Biochemist: How does a nanobody grip a helical surface where alanines offer little more than methyl groups, with charged and polar side chains all around? That is the problem at this site on 2-amino-4-hydroxy-6-hydroxymethyldihydropteridine diphosphokinase from Cyanophyceae.

The target sequence is: MAILERTDWTAIAVALGSNLGNRVKHLQQAIAQLAALSSIRRLQVSPVYQTPPVGPPQPDYYNACAIAETCLAPHDLLQQLQAIEAAAGRERLQHWGPRTLDLDLLLYGDRQIQTPDLTVPHPYLTQRAFVLIPLAAIAPDWVEPVTGEAIATLAQRLDSTGIERLGSMEALAESP

The starting nanobody is: EVQLVESGGGLVQAGGSLRLSCVASGITIRGRLLAWYRQPPGNERDWVATILGDIILYADSVKGRFTVSRDNAKNTLYLQMNSLEPEDTATYYCWDLREQIWGQGTLVTVSS

Predicted complex (target, then binder):
């Protein structure tokens, strides 16, 4: 039965990152896959940003955020995000090393979730300019449930040195 | 005003082909994330295909039979449907991510 009785749609935020291979293409692929899920609606995507890497020498990241609504429970959503990462050929040879694609669940409604395999809000959300800046571009007024503060306010506190806005996903897709 | 207008639907026998068009106005479709959905009679809309730049994804049920293409000069998205089956009967919609808008749909009926 393809018809679902679910009427419970929960607002979510997801971070996307890539610094290996064709970085734009990996982000575009992830967004296209998210948009294709019947369990995702109202998908909106931030501009793409170029950001310095953390850890060993490696290429700059391209980062973006997406917001949407989902009818999936948090762990089912995590499984879908992990499937999208796997389809991109995730490669992690060392902690903080180059990555084909990262998808991180940032927020799931106003819930605080702590299980062995999932922490929401994401543990470093309020400390990462490369997450908060793109997120503030599309969800400035959303409230982060641990601090009680708006995303735009949290983003303003962080040092954005080295973070460069590259353009919308669509503008980058127009390139020959 | 942003508008999407689908056309090309009709009655076709099983095994046949149709090409659907989605003409956009008020936006330029180049590079945009656009999708085809379908709504079988009495059912919810099902995802069919998505295009973003040169990335194209298809639902498993249509893979190999349907092809999405885009003509930027005509500001038109196409869905070429081959080897049609009765279960492909539906109203077909195009959708634009950025504006969150749907077209009015075009009906495809596949007779057995």
């Amino acid at each position: 039965m393809a018809i679902l009785e679910r009427t419970d749609w929960t607002a979510i935020a997801v971070a996307l990152g890539s610094n290996l291979g064709n970085r734009v293409k990996h982000l575009q692929q992830a967004i296209a896959q998210l948009a294709a899920l019947s369990s995702i609606r109202r998908l909106q995507v931030s501009p793409v940003y170029q950001t310095p890497p953390v850890g060993p020498p490696q290429p700059d990241y391209y980062n973006a955020c997406a917001i949407a609504e989902t009818c999936l429970a948090p762990h089912d959503l995590l499984q879908q995000l992990q499937a999208i990462e796997a389809a991109a050929g995730r490669e992690r040879l060392q902690h903080w090393g180059p990555r084909t694609l990262d998808l991180d669940l940032l927020l799931y409604g106003d819930r605080q979730i702590q299980t062995p395999d999932l922490t929401v809000p994401h543990p470093y959300l309020t400390q990462r300019a490369f997450v908060l800046i793109p997120l503030a571009a599309i969800a400035p007024d959303w409230v982060e449930p641990v601090t009680g503060e708006a995303i735009a306010t949290l983003a303003q506190r962080l040092d954005s040195t080295g973070i460069e806005r590259l353009g919308s996903m669509e503008a980058l897709a127009e390139s020959p | 005003e942003v508008q999407l207008v689908e056309s090309g639907g009709g009655l076709v026998q099983a095994g046949g082909s149709l090409r659907l068009s989605c003409v956009a106005s008020g936006i330029t479709i180049r590079g945009r994330l656009l999708a085809w959905y379908r709504q079988p009679p009495g059912n919810e809309r099902d995802w069919v295909a998505t295009i973003l730049g040169d990335i194209i994804l298809y639902a498993d049920s249509v893979k190999g039979r349907f092809t999405v293409s885009r003509d930027n000069a005509k500001n038109t998205l196409y869905l070429q449907m081959n080897s049609l089956e009765p279960e492909d009967t539906a109203t077909y919609y195009c959708w634009d991510l950025r504006e969150q808008i749907w077209g009015q749909g075009t009906l495809v009926t596949v007779s057995s």

Structural biologist: Every structure and outcome here is a computed prediction, with no experimental measurement behind it. Numbering is sequential along each chain and follows no antibody scheme. Each variant is compared with the template, the best design so far.

Biochemist: What does L52A do in the binder's CDR2?

Structural biologist: Predicted affinity is far lower, so leucine stays. Leu52 rests against target Gln28, whereas the alanine variant cannot be placed reliably on the target. I infer that a methyl group is too short to supply the packing needed here.

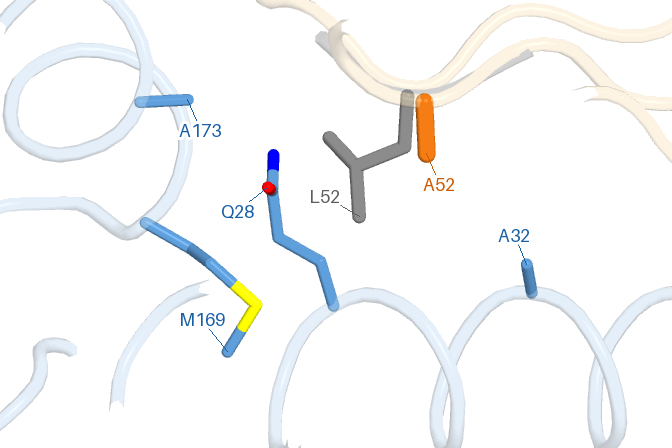
L52A near target Gln28, Ala32, Met169 and Ala173, with the old side chain gray, the new one orange and target residues blue. Each close-up shows one of several predicted models, with close polar atoms joined by dashes; some don't hold up in repeat predictions, and the text doesn't count them.

Biochemist: And T50I, also in CDR2?

Structural biologist: The modelled interface improves, and this becomes the template. Thr50 touches target Ala32, while isoleucine also reaches Ala35 and Ala36, whose methyl groups plausibly prefer a wholly nonpolar partner. In the binder's framework, Trp47 gains a hydrogen bond to the backbone of target Ala36, and Tyr37 loses its bond to that of Ala35.

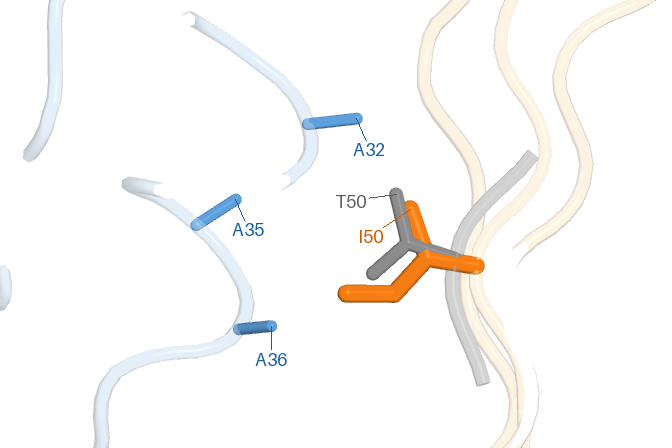
T50I with target Ala32, Ala35 and Ala36.

Biochemist: What about G53S in the same loop?

Structural biologist: Predicted affinity is essentially unchanged, and glycine stays. Gly53 only grazes target Ala173, and serine merely brushes Gln28, so the added hydroxyl seems to find no useful partner.

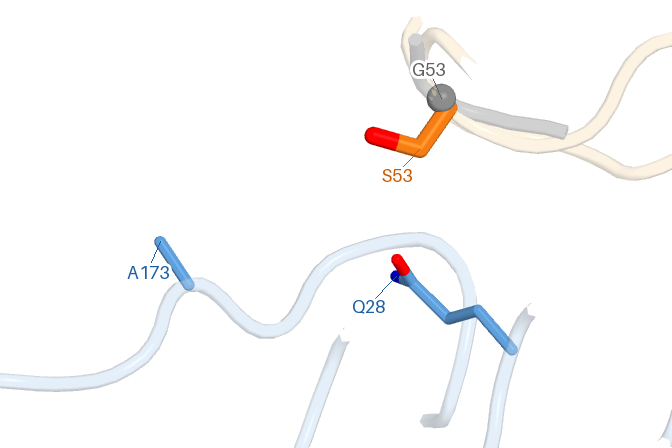
G53S with target Gln28 and Ala173.

Biochemist: I55V trims a carbon from a CDR2 side chain. What follows?

Structural biologist: Predicted affinity is higher, and Val55 is carried forward. Like isoleucine, it lies against target Lys25, Gln28 and Gln29, while binder Asp54 loses its salt bridge to that lysine. These contacts don't explain the gain.

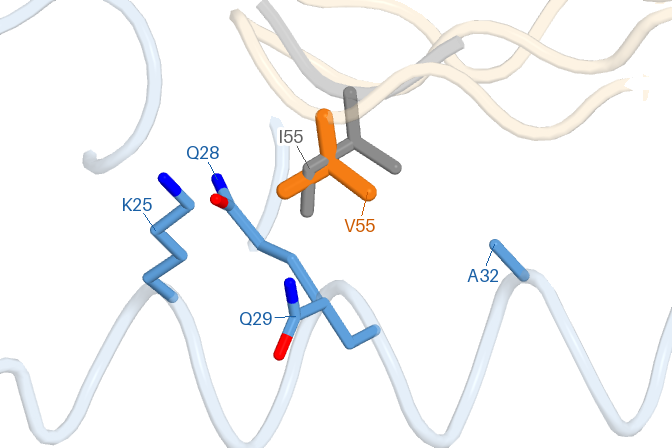
I55V with target Lys25, Gln28, Gln29 and Ala32.

Biochemist: How does Q100E fare in CDR3?

Structural biologist: The modelled interface deteriorates, so the template keeps glutamine. Gln100 hydrogen-bonds to the backbone of target Leu43. Glutamate exchanges that for a salt bridge with target Arg42, and binder Arg32 loses contact with target Glu170. On this template, the new charge pair apparently fails to repay those losses.

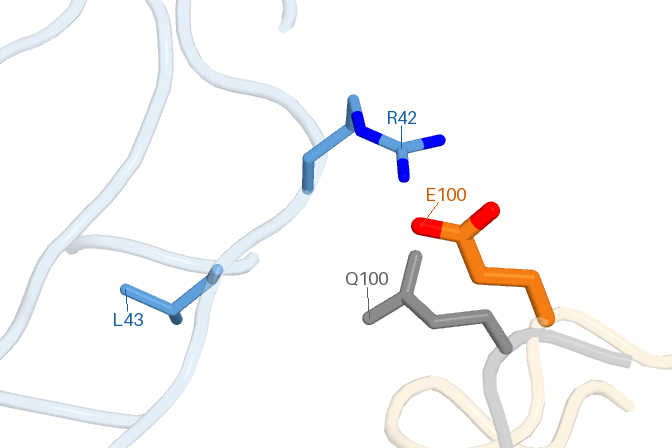
Q100E with target Arg42 and Leu43.

Biochemist: Back in CDR2, what happens with I50Y?

Structural biologist: Predicted affinity is much lower, and Ile50 remains. Isoleucine fits against target Ala32, Ala35 and Ala36, but tyrosine yields no trustworthy bound arrangement. Its ring is probably too large to sit so close to the helix.

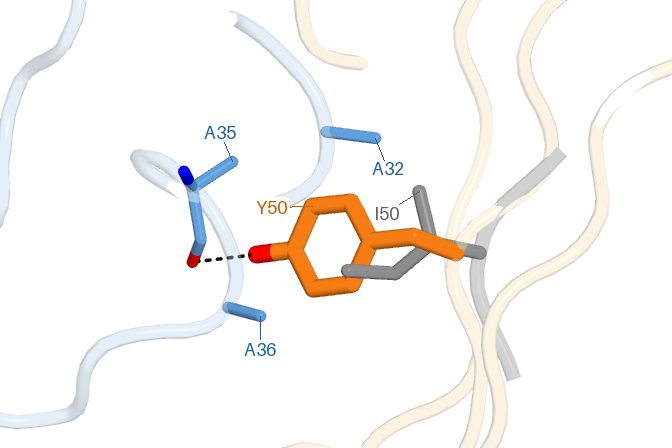
I50Y with target Ala32, Ala35 and Ala36.

Biochemist: And Q100D, with the shorter acid?

Structural biologist: Predicted affinity is lower, leaving the template as it is. The hydrogen bond to target Leu43 disappears, and aspartate, perhaps for lack of reach, finds no lasting partner. Binder Arg32 and Leu52 also lose their respective contacts with target Glu170 and Met169.

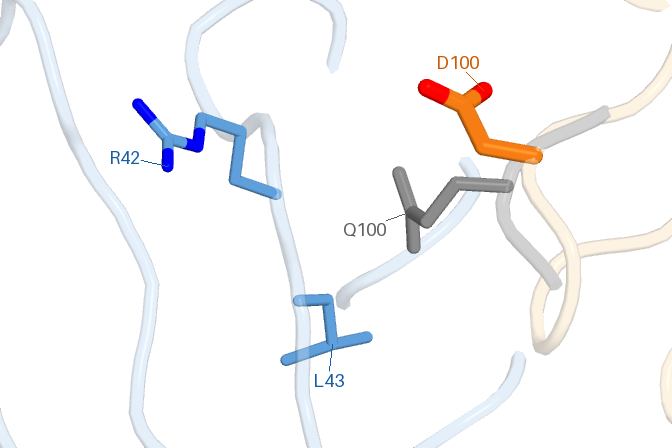
Q100D with target Arg42 and Leu43.

Biochemist: What does G53H bring to CDR2?

Structural biologist: The modelled interface deteriorates, so Gly53 is retained. Glycine hardly meets the target, whereas histidine contacts its Gln28, Glu170, Leu172 and Ala173, hydrogen-bonding to the backbones of Glu170 and Leu172. However, binder Arg30 loses target Glu174, and binder Leu52 loses target Met169. The new contacts may come at the expense of more useful ones.

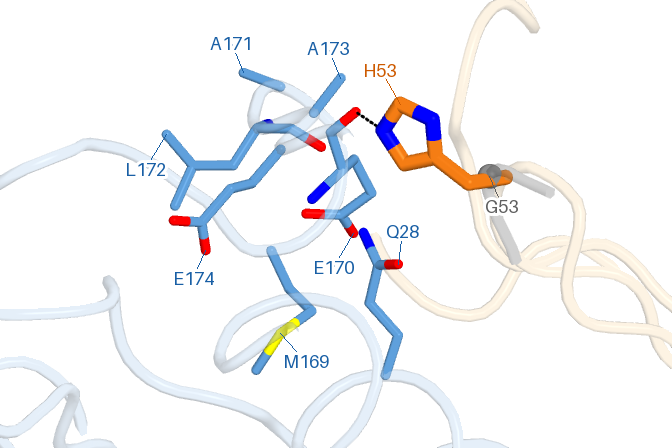
G53H with target Gln28 and the stretch from Met169 to Glu174.

Biochemist: What about L97F in CDR3?

Structural biologist: Predicted affinity is higher, and Phe97 joins the template. Leucine touches target Leu43, while the ring settles against Ala35, plausibly giving that methyl group a broad nonpolar cover. Binder Leu52 also gains contact with target Glu170. Meanwhile, binder Arg30 parts from target Glu174, and binder Gln100 loses its hydrogen bond to target Leu43.

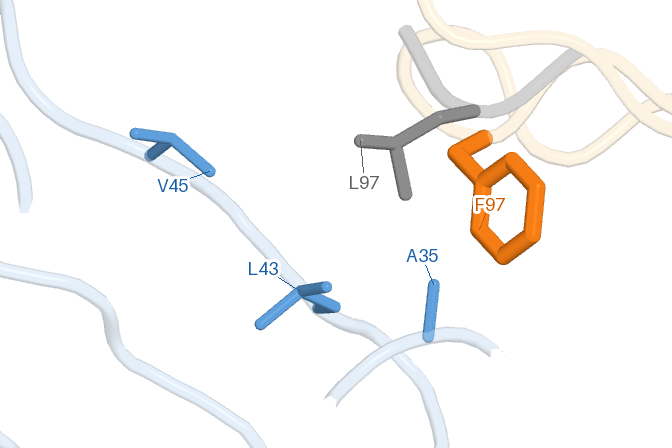
L97F with target Ala35, Leu43 and Val45.

Biochemist: How does L57V do in CDR2?

Structural biologist: It lowers predicted affinity and is not kept. Leu57 spans target Ala32 and Gln33, but valine holds only Ala32. The shorter reach seems to outweigh a new hydrogen bond from the backbone of binder Leu33 to target Glu170.

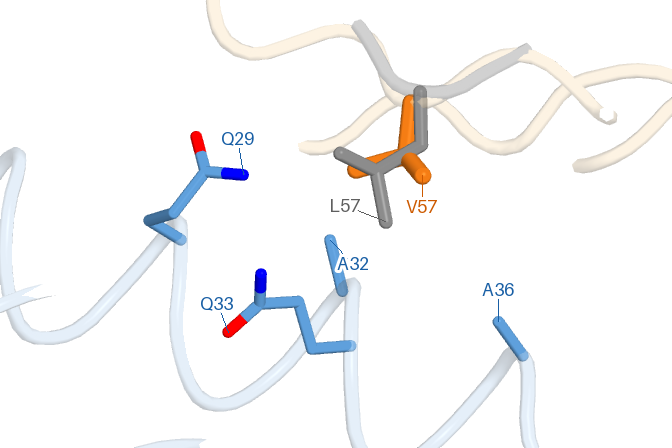
L57V with target Gln29, Ala32, Gln33 and Ala36.

Biochemist: F97Y adds a hydroxyl to the CDR3 ring. With what result?

Structural biologist: Predicted affinity holds about level, and phenylalanine stays. Either ring leans on target Ala35, suggesting that the ring does the work and the hydroxyl is simply tolerated.

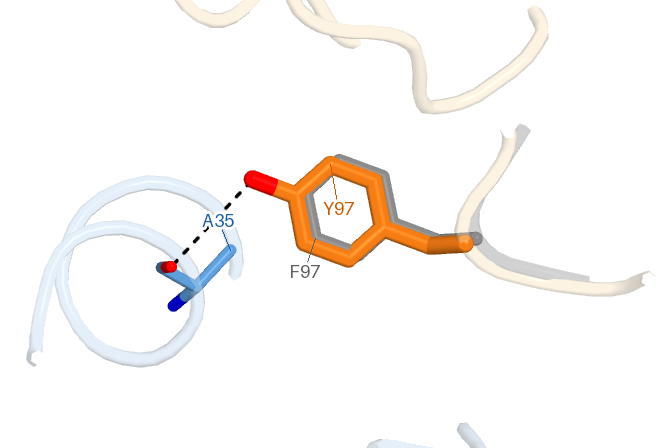
F97Y with target Ala35.

Biochemist: Turning to CDR1, what does G31R do?

Structural biologist: The modelled interface deteriorates, so glycine remains. Gly31 just skims target Glu170, whereas arginine hydrogen-bonds to the backbones of target Glu170 and Leu172 and touches Ala173. The backbone of binder Leu33 also bonds to Glu170. Yet binder Leu52 loses target Met169, as with G53H, so bulk near this stretch may disturb existing packing.

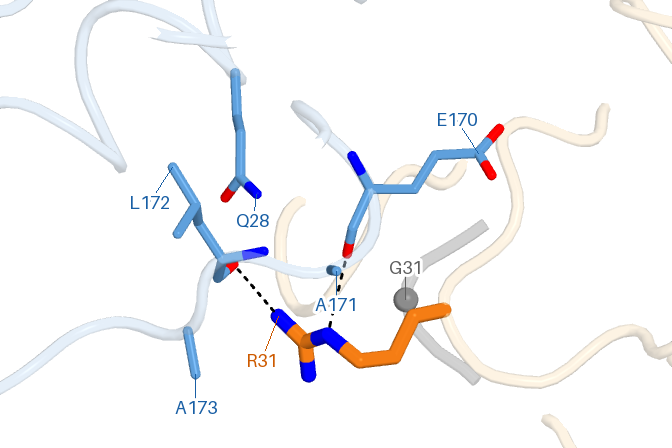
G31R with target Gln28 and the stretch from Glu170 to Ala173.

Biochemist: And L57Y in CDR2?

Structural biologist: Predicted affinity falls steeply, and Leu57 stays. Leucine's fit against target Ala32 and Gln33 gives way to a complex too uncertain to interpret. Taken with valine, this suggests a position that needs reach but has little room for a ring.

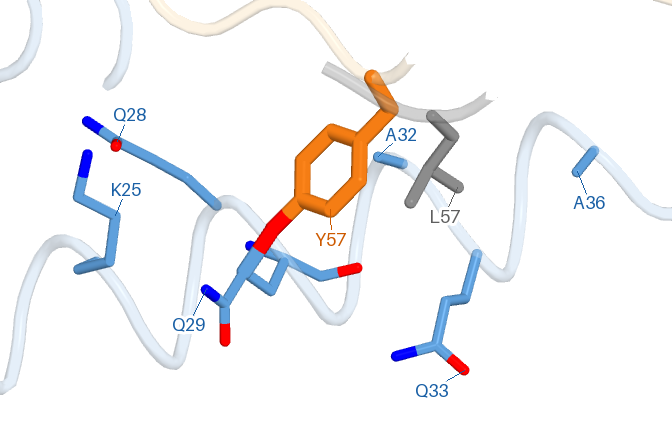
L57Y with target residues including Gln29, Ala32, Gln33 and Ala36.

Biochemist: What comes of R32F in CDR1?

Structural biologist: The modelled interface deteriorates sharply, so arginine is kept. Arg32 lies against target Glu170, which phenylalanine scarcely reaches. A flexible, positive side chain presumably suits that acidic neighbour better, although no salt bridge is modelled between them.

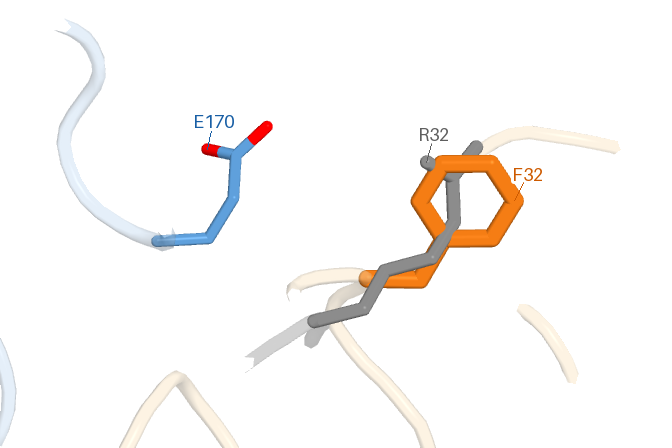
R32F with target Glu170.

Biochemist: What does Q100E do on the present template?

Structural biologist: This time predicted affinity is higher, and Glu100 is adopted. Here Gln100 already touches and hydrogen-bonds to target Arg42, and glutamate keeps the contact while forming a salt bridge. The template differs from the earlier one only by L97F, which has already removed the bond to target Leu43, so the charge pair probably now costs less.

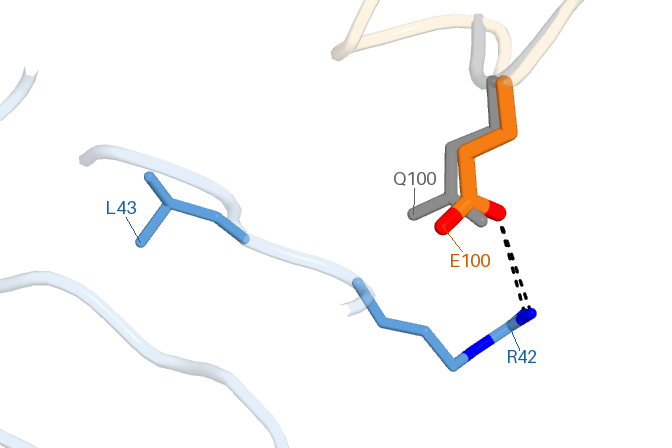
Q100E on the Phe97 template, with target Arg42 and Leu43.

Biochemist: How about I50F in CDR2?

Structural biologist: Predicted affinity is far lower, and isoleucine keeps its place against target Ala32, Ala35 and Ala36. Phenylalanine, like tyrosine, gives no dependable binding geometry, which points to ring bulk as the likely trouble, with or without a hydroxyl.

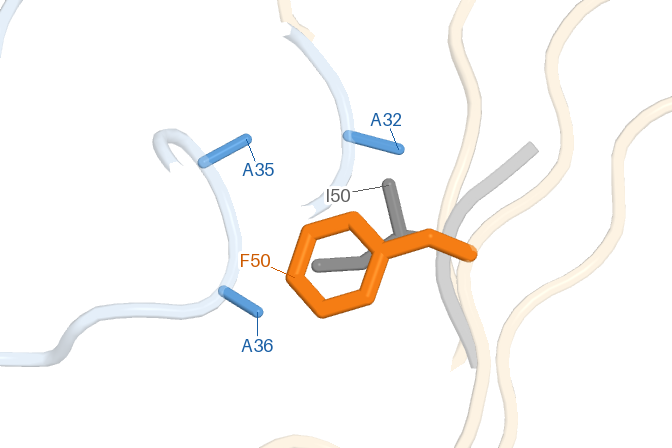
I50F with target Ala32, Ala35 and Ala36.

Biochemist: And F97Y, now that the binder has Glu100?

Structural biologist: The modelled interface is again about as good, and Phe97 stays. Both residues cover target Ala35 and hydrogen-bond to target Gln44 through their own backbone, and neither contact needs a hydroxyl.

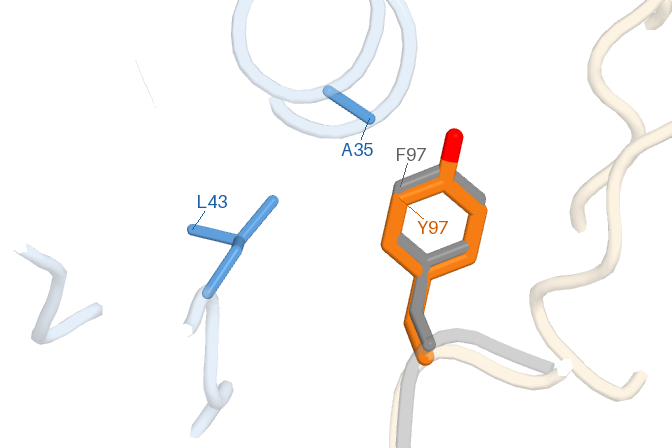
F97Y on the Glu100 template, with target Ala35 and Leu43.

Biochemist: What does V55F do in CDR2?

Structural biologist: Predicted affinity hardly moves, so valine remains. Val55 now touches target Gln28 and Gln29, and phenylalanine adds Lys25 and Ala32. Binder Arg30 and Leu52 gain hydrogen bonds to target Ser175 and Gln28 respectively, and binder Leu33 meets target Ile31. Against that, binder Trp47 loses its bond to target Ala36, and binder Ile50 loses target Ala35. The gains and losses may cancel.

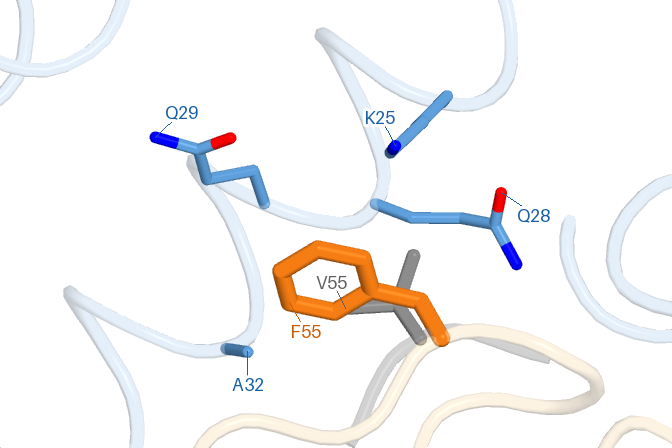
V55F with target Lys25, Gln28, Gln29 and Ala32.

Biochemist: Which design is best overall?

Structural biologist: It is T50I+I55V+L97F+Q100E, with far higher predicted affinity than the start and a confidently modelled interface.

Its sequence is: EVQLVESGGGLVQAGGSLRLSCVASGITIRGRLLAWYRQPPGNERDWVAIILGDVILYADSVKGRFTVSRDNAKNTLYLQMNSLEPEDTATYYCWDFREEIWGQGTLVTVSS

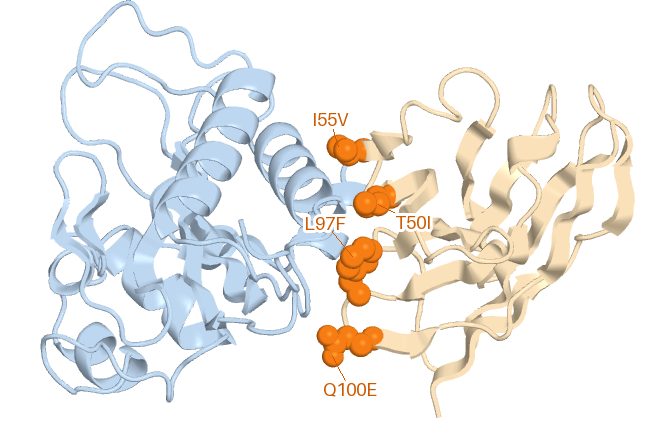
The whole final complex, with the target pale blue, the binder pale orange and the side chains that differ from the start as orange spheres.

Biochemist: So what does this target want from a binder?

Structural biologist: The predictions favor nonpolar side chains sized to fit its alanine-rich helix. Binder Ile50 covers target Ala32, Ala35 and Ala36, binder Leu52 reaches Gln28, Ile31 and the nearby Met169, and binder Leu57 spans Ala32 and Gln33. Position 97 prefers an aromatic ring over target Ala35, while position 55 accepts valine or phenylalanine.

Around that core, they favor complementary charge: binder Arg32 beside target Glu170, and salt bridges from binder Arg98 to Glu170, from binder Arg30 to Glu174 and, once Phe97 is present, from binder Glu100 to Arg42.

In the binder, they argue against aromatic rings at 32, 50 and 57, shortening Leu52 or Leu57, aspartate at 100, and large replacements for Gly31 or Gly53, even when those add contacts.